The target is a predicted transcriptional regulator from Microbacteriaceae, containing HTH and PUA-like domains (the sequence may cover just one domain).

Target: MSRVLLLSVRPRFAQGLLEGTKTAEVRRRFPDVPAGTTVVIYSSSPEKAVLGTMRARQLVRSNARDIWRDYADVIGIEHWELTEYLSGASECSVLELDAPDRWREPVRLPELRRLLNVEPAQSFRYLNGRQLTRLRALSMNNPEVPSMTRSIPVPALS

Starting binder: DLFERLKQIIKDFIRDELGGDESILDEFDDFMEDFESDSEYASEFERGELSEERRRDFMFSLVDFFKANNLKITKRTFDKLYDKLFA

Modelled complex:
């Protein structure tokens, strides 16, 4: 019954959202999203995985030319990038997001397709509570092994 | 072949305009393979032309790649590359 938003973003923005340095997502058009909606973060090509969740704080309708003034520090792009993205738009939507919850294990696209029968949309789609529950269960592969026994990741330089 | 043409144009751009070295060009080859296998892009590569929507998405993915590799990209160089690829 409760709707869940599966939000598709590019990998750089997925990283910023789940680290908490990006708290606003700008879209040319977006439907109303109730405050408190769970937002599942799908990192698009080339990553192609669900990385975790956030919470929708509110959806704001705004003039495109006000976005930099109001959101520059939290949208994770440079001014010229925003200008290019909004070229030709007079209005846009800002989805404000908080409460990042990065999952220990991402859920990759083949698992989404095969095990959950979920295909991410270009921009977003809705999921139901059962799909979210199953998605969390896939990410919580806990075989009674301490989480610190996995290899220490080496930061990618490229 | 559209895919190969775009790939070569971008590699030349990385080398000549952005100052990228051979290791970045190798990373770029890996980056491009994901687009070649992406169903939305692959069908358009086969048709020989990316839609306007795919062009925009591809350009912003390139900006992300450049930034991840510490290559400076500005509005001017963005526009220049767009024109080389799609004009």
């Amino acid at each position: 019954m409760s709707r869940v938003l599966l939000l598709s973003v590019r990998p750089r923005f997925a990283q910023g959202l789940l680290e908490g340095t990006k708290t606003a997502e700008v879209r040319r058009r977006f439907p109303d999203v109730p405050a408190g909606t769970t937002v599942v973060i799908y990192s698009s090509s080339p990553e192609k995985a669900v990385l975790g969740t956030m919470r929708a704080r509110q959806l704001v309708r705004s003039n495109a030319r006000d976005i930099w003034r109001d959101y520059a520090d939290v949208i994770g792009i440079e001014h010229w990038e925003l200008t290019e993205y909004l070229s030709g738009a007079s209005e846009c939507s800002v989805l404000e997001l908080d409460a990042p919850d990065r999952w220990r294990e991402p859920v990759r696209l083949p698992e989404l397709r095969r095990l959950l029968n979920v295909e991410p949309a270009q921009s977003f789609r809705y999921l139901n509570g059962r799909q979210l529950t199953r998605l969390r269960a896939l990410s919580m592969n806990n075989p009674e092994v301490p989480s610190m026994t996995r290899s220490i990741p080496v930061p990618a330089l490229s | 072949d559209l895919f190969e043409r775009l790939k070569q144009i971008i590699k030349d751009f990385i080398r000549d305009e952005l100052g990228g070295d051979e290791s970045i060009l190798d990373e770029f080859d890996d980056f491009m393979e994901d687009f070649e296998s992406d169903s939305e892009y692959a069908s358009e590569f086969e048709r020989g032309e990316l839609s306007e929507e795919r062009r925009r998405d591809f350009m912003f993915s390139l900006v992300d790649f450049f930034k991840a590799n510490n290559l400076k990209i500005t509005k001017r160089t963005f526009d220049k590359l767009y024109d080389k690829l799609f004009a």

Every structure here is computed, and every effect comes from comparing predicted complexes rather than from measurement.

The first mutant pairs S39R with E40Q in the binder's third helix, where neither Ser39 nor Glu40 holds a steady contact with the target. Relative to the starting design, it is predicted to bind better. The pose shifts, but the new residues make no lasting contacts either, so contacts don't explain the gain. Both changes stay, and this becomes the reference, meaning the best design so far.

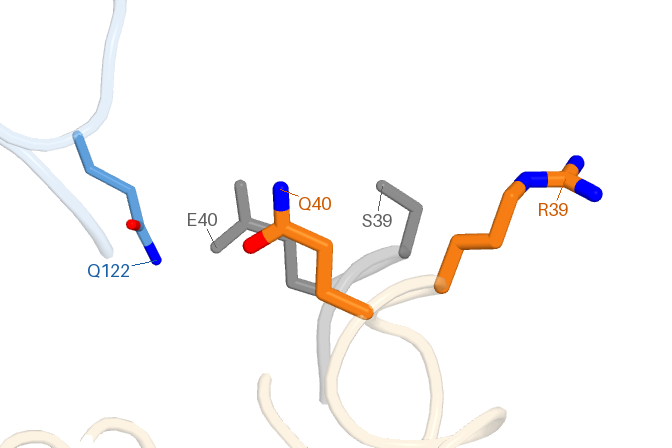
S39R and E40Q near target Gln122, with old side chains in gray, new ones in orange and target residues in blue. Here and below, any dashes link polar atoms that lie close in one sampled model; the text follows the consensus of the predictions, so the two can differ.

Next come R56W and D57W in helix 4. Binder Arg56 hydrogen-bonds to the backbone of target Tyr85 and lies near the like-charged Arg28, while Asp57 just grazes target Arg10. Introducing the pair is expected to lower binding. In a shifted pose, Trp56 only brushes Glu84, and Trp57 rests against Ser8, Val9, Arg10, Ser44 and Gln122. The added packing may not repay the lost hydrogen bond and the displacement, so both changes are dropped.

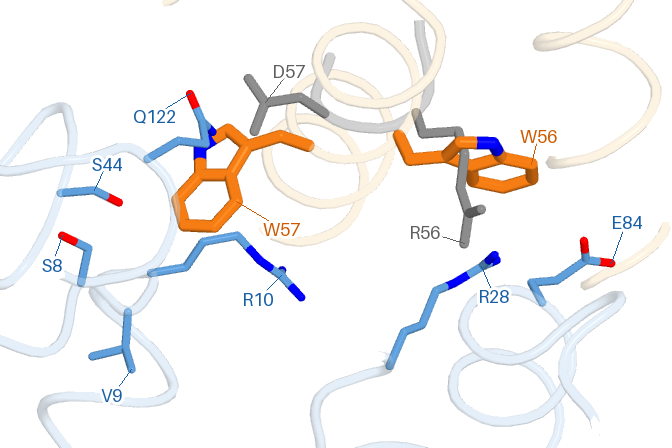
R56W and D57W with target Ser8, Val9, Arg10, Arg28, Ser44, Glu84 and Gln122.

K67H replaces a helix 4 lysine that forms salt bridges with target Glu78 and Glu81, close to the positive Arg12. As a variant of the reference, it is a weaker binder in the prediction. His67 leans on Arg12 without those bridges, the pose moves, and binder Ile73 leaves target Trp80. Histidine is probably too short and too rarely charged to serve the glutamates, and Lys67 stays.

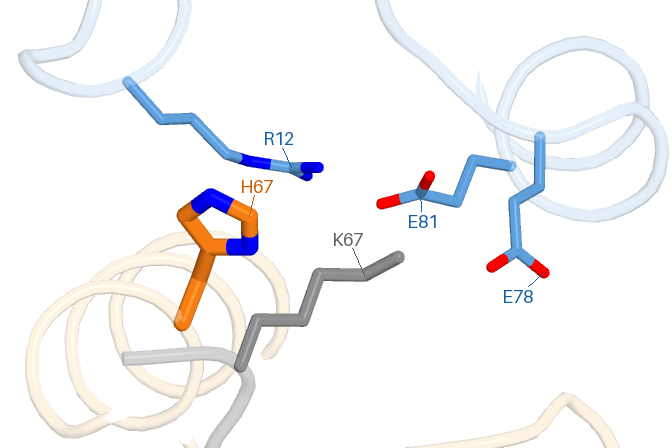
K67H with target Arg12, Glu78 and Glu81.

R54Q and F78L go in together. Binder Arg54 has no steady partner, whereas Phe78 in helix 5 lies against target Trp80 and Glu84. Modelled with the target, this mutant seems a far weaker binder. It has no reliable pose and is discarded. Losing the aromatic ring beside Trp80 is the more plausible cause, though neither change is tested alone.

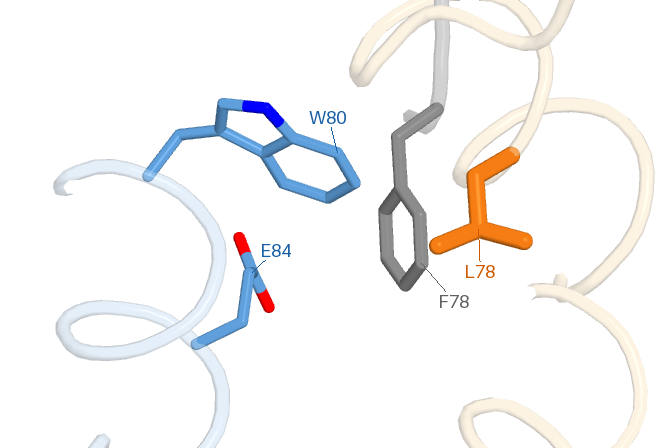
F78L with target Trp80 and Glu84.

F60T and K67L alter two helix 4 residues: Phe60, which sits on target Glu84 and Tyr85, and Lys67 with its bridges to the glutamates. For binding, the prediction puts this mutant far below the reference. It cannot be placed on the target with confidence and is set aside. Threonine offers less hydrophobic surface and leucine has no charge, so either could be responsible.

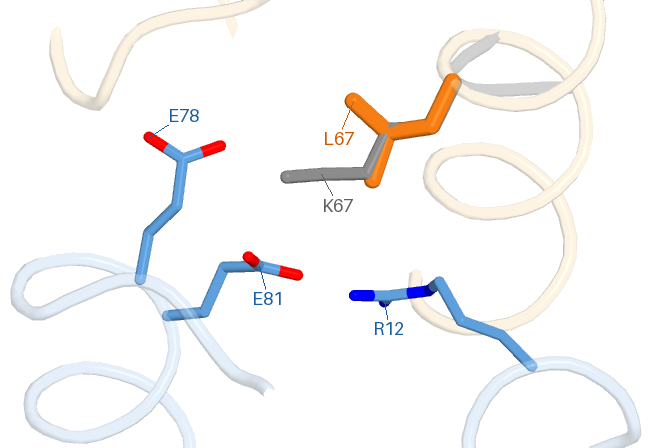
K67L, overlaid on the reference pose, with target Arg12, Glu78 and Glu81.

D57N comes with K67E, neutralizing the binder aspartate that skims target Arg10 and reversing the charge that faces Glu78 and Glu81. Given these changes, the model expects greatly diminished binding. No dependable pose emerges, and neither is kept. Repulsion between Glu67 and the target's glutamates is a likely reason, though D57N may contribute.

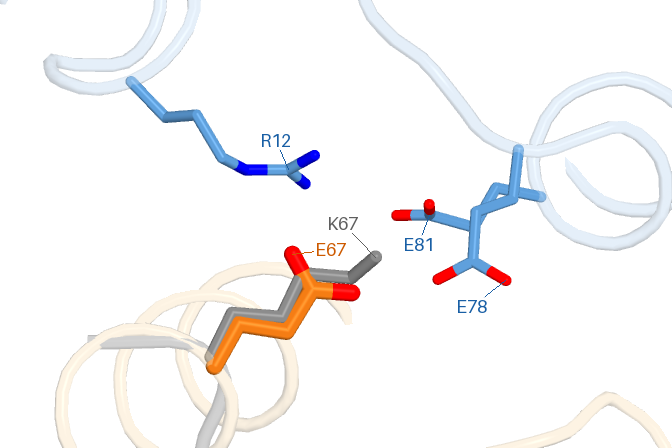
K67E, overlaid on the reference pose, with target Arg12, Glu78 and Glu81.

Now F60G is combined with K75Q. Binder Phe60 covers target Glu84 and Tyr85, and Lys75 in helix 5 lies along Trp80 and forms a salt bridge with Glu84. Relative to the reference, the pair is predicted to bind far worse. The placement is again uncertain, so the reference stands. Glycine removes the whole side chain and tends to destabilize helices, but this mutant cannot separate the two changes.

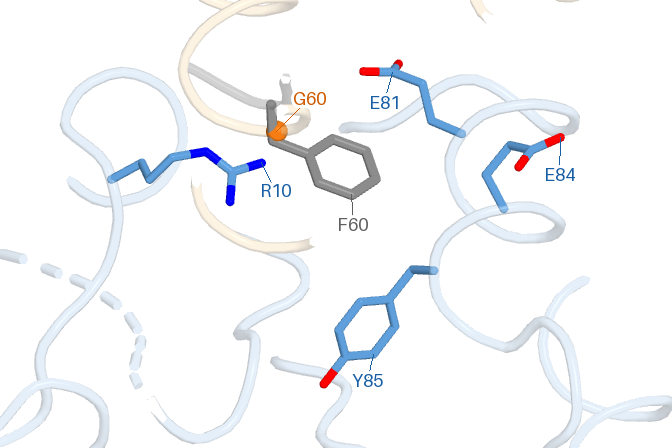
F60G with target Arg10, Glu81, Glu84 and Tyr85.

K75Q is then tried alone, on the same lysine that meets target Trp80 and Glu84. Introducing it is expected to leave binding about intact. Gln75 still lies on Trp80 and now hydrogen-bonds to Glu84, so a long polar side chain seems sufficient. That points to F60G as the main problem in the previous mutant. With no clear gain, Lys75 is retained.

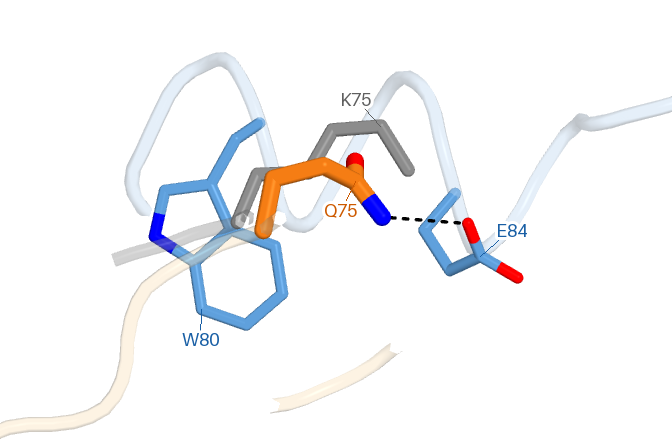
K75Q with target Trp80 and Glu84.

R56V and K75L put hydrophobic residues in place of binder Arg56, which bonds to the target's Tyr85 backbone, and Lys75, which pairs with Glu84. This variant of the reference is computed to be a weaker binder. It docks differently, with Val56 against target Gly129, Leu132 and Thr133, and Leu75 against Leu115, Leu116 and Arg134. Removing the polar anchors may let another patch compete for the binder. Neither change is kept.

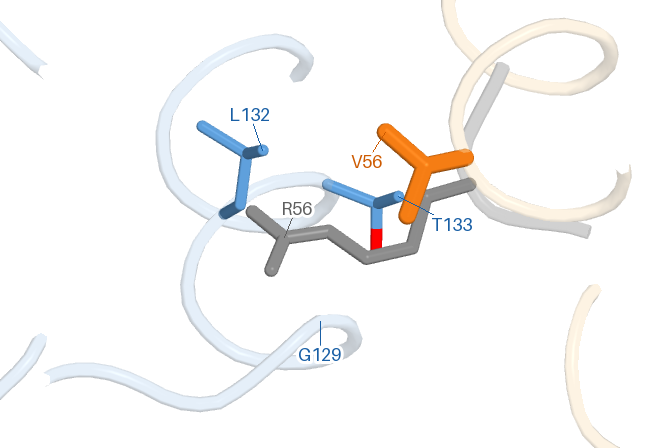
R56V with target Gly129, Leu132 and Thr133, the reference binder overlaid on the mutant's pose.

R54S shortens a helix 4 arginine that has no lasting contact with the target. In the modelled complex, the mutant seems no different as a binder. Ser54 finds no partner either, and the change is not adopted. The tolerance here adds to the suspicion that F78L caused the earlier loss with R54Q.

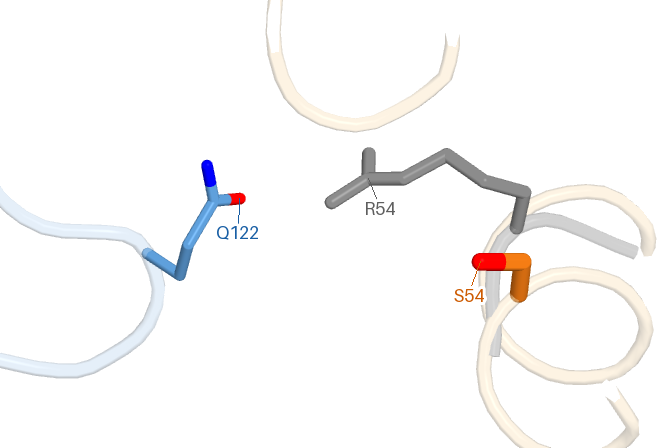
R54S near target Gln122.

K75R and D79R both fall in helix 5. Binder Lys75 touches target Trp80 and bridges to Glu84, while Asp79 holds a negative charge near that same glutamate. In predicted binding, this mutant is far superior to the reference. Arg75 packs against Trp80 and Glu84, and both arginines form salt bridges with Glu84. Binder Arg56 also settles against target Arg28 and Tyr85, and Asp34 against Ser45. Turning repulsion into attraction at position 79 is an appealing explanation, but the credit belongs to the pair. Both are carried into the new reference.

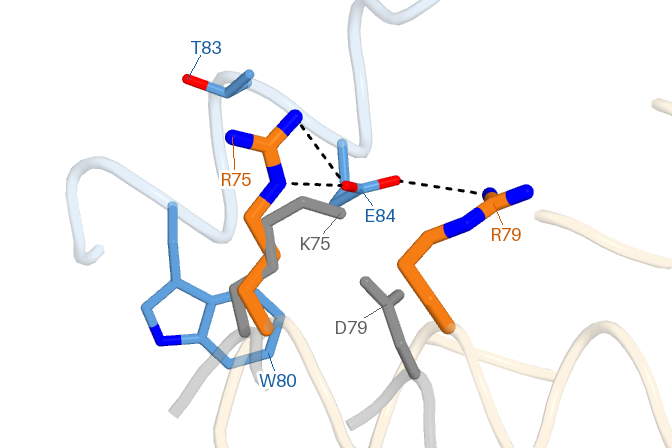
K75R and D79R with target Trp80, Thr83 and Glu84.

F60L changes the binder phenylalanine that now rests on target Glu81, Glu84 and Tyr85. Given this change, the model expects greatly improved binding. Leu60 packs against Ile77 and Tyr85, and the pose shifts. In helix 2, Asp30 takes over from Asp34 in bridging to target Lys48, Phe31 meets Arg10, and Asp34 hydrogen-bonds to the Ser45 backbone. Binder Asp57 loses its bond to Gln122, but Asp64 escapes the like charge of Glu81. Leucine may seat the helix better while keeping hydrophobic bulk that threonine and glycine lack. This mutant becomes the reference.

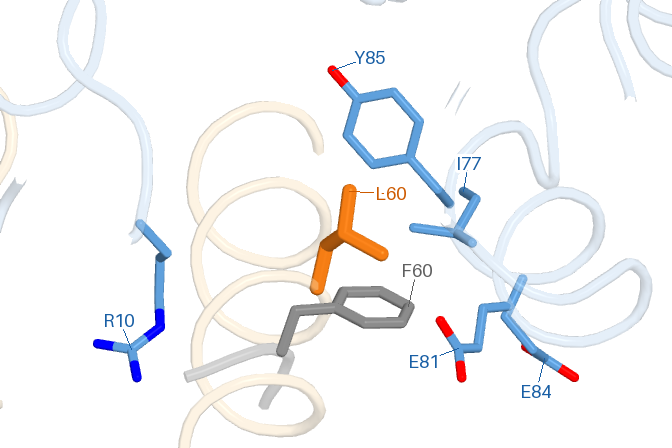
F60L with target Arg10, Ile77, Glu81, Glu84 and Tyr85.

D30I replaces the helix 2 aspartate that pairs with target Lys48. Relative to the reference, it is predicted to bind far worse. Ile30 makes no steady contact, and binder Phe35, Asp38 and Tyr41 all let go of target Gln122. The salt bridge probably helps hold this whole side of the binder in place, so Asp30 stays.

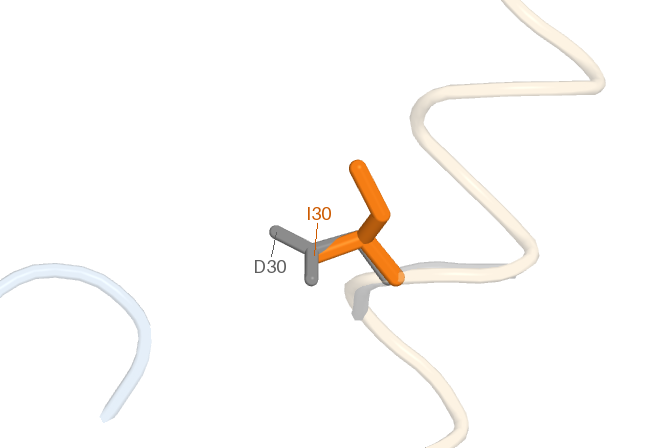
D30I, with the reference binder overlaid on the mutant's pose.

E53L and S61Y are both in helix 4. Binder Glu53 forms salt bridges with target Arg28 and Arg29, and Ser61 lightly touches Arg10 and Gln122. Introducing them is expected to lower binding sharply. Leu53 scarcely reaches Arg28, while Tyr61 contacts Arg10, Val154 and Pro155 and hydrogen-bonds to the Val154 backbone. The pose shifts, and helix 2 loses its contacts with Lys48, Arg10 and Ser45. The bulky tyrosine may push the binder out of position, though the lost bridges could matter too. Both changes are dropped.

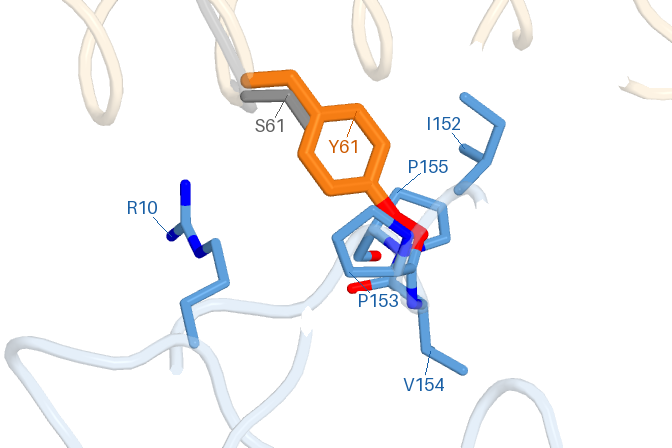
S61Y with target Arg10 and Ile152 through Pro155, the reference binder overlaid on the mutant's pose.

K67E returns by itself, at the binder lysine still paired with target Glu78 and Glu81. As a variant of the reference, it is a far weaker binder by prediction. Glu67 sits near both glutamates, the pose moves, and binder Phe31, Phe35 and Asp38 lose their contacts with Arg10 or Gln122. Together with the histidine and leucine mutants, this suggests the site needs a positive charge, and Lys67 is kept.

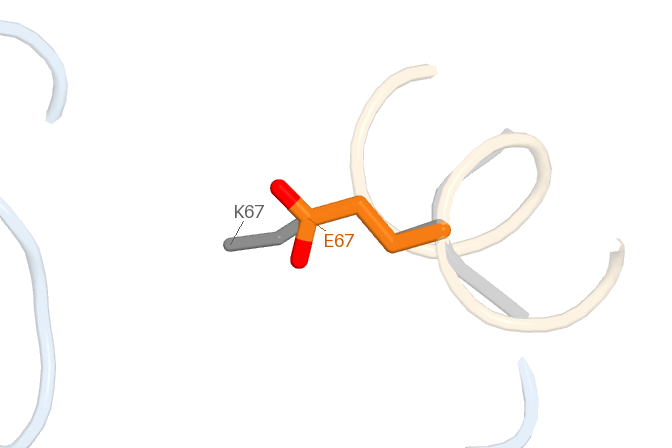
K67E, with the reference binder overlaid on the mutant's pose.

E53M and D64G remove acidic residues from helix 4. Binder Glu53 bridges to target Arg28 and Arg29, while Asp64 bridges to Arg10 and Arg12 and touches Phe13. Modelled with the target, the mutant seems about as good a binder as the reference. Met53 lies against Arg29, Gly64 hardly meets Arg12, and binder Ser61 gains packing with Arg10. Those salt bridges may be worth less than they look, or the new packing may compensate. The reference is unchanged.

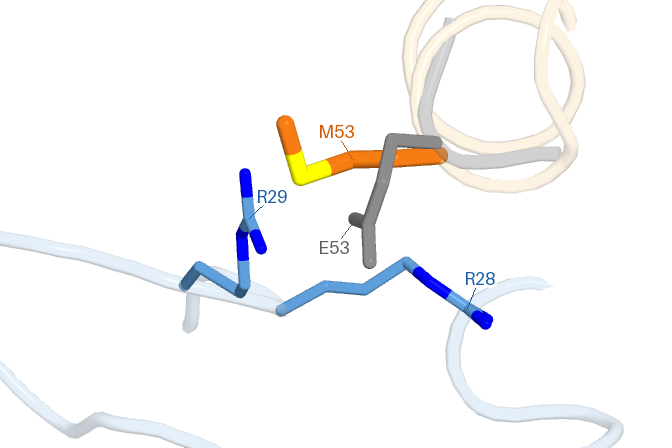
E53M with target Arg28 and Arg29.

The best design overall carries S39R, E40Q, F60L, K75R and D79R. It has a confidently modelled interface and is predicted to bind far better than the start.

Final binder: DLFERLKQIIKDFIRDELGGDESILDEFDDFMEDFESDRQYASEFERGELSEERRRDFMLSLVDFFKANNLKITRRTFRKLYDKLFA

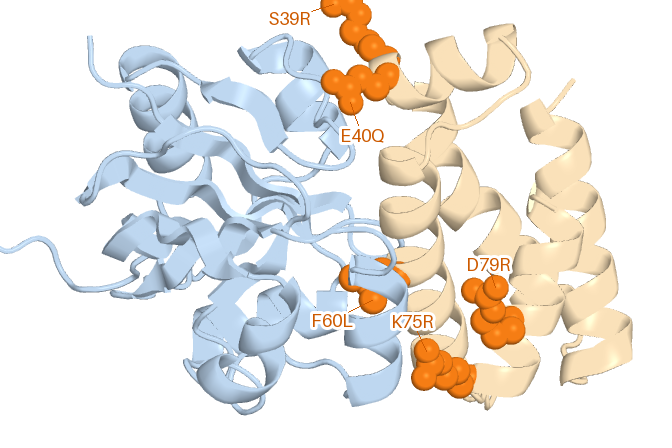
The final complex, with the target in pale blue, the binder in pale orange and the changed side chains as orange spheres.

The predictions favor a binder that meets the target's acidic residues with positive charge: lysine at binder position 67 for Glu78 and Glu81, and arginines at 75 and 79 for Glu84, although glutamine at 75 can stand in for lysine. They favor leucine at 60 against target Ile77 and Tyr85, and probably an aromatic ring at 78 against Trp80. Binder Asp30 should keep its negative charge opposite Lys48, which seems to support the contacts with Gln122, and Arg56 is best kept near Glu84 and Tyr85. Position 54 tolerates serine, and the acids at 53 and 64 can give way to methionine and glycine together.

The clearest things to avoid are losing the positive charge at 67 and putting a hydrophobic residue at 30. On the weaker evidence of paired changes, the predictions also disfavor small residues at 60, hydrophobic replacements at 56 and 75, and bulky aromatics at 57 or 61, even when these add contacts.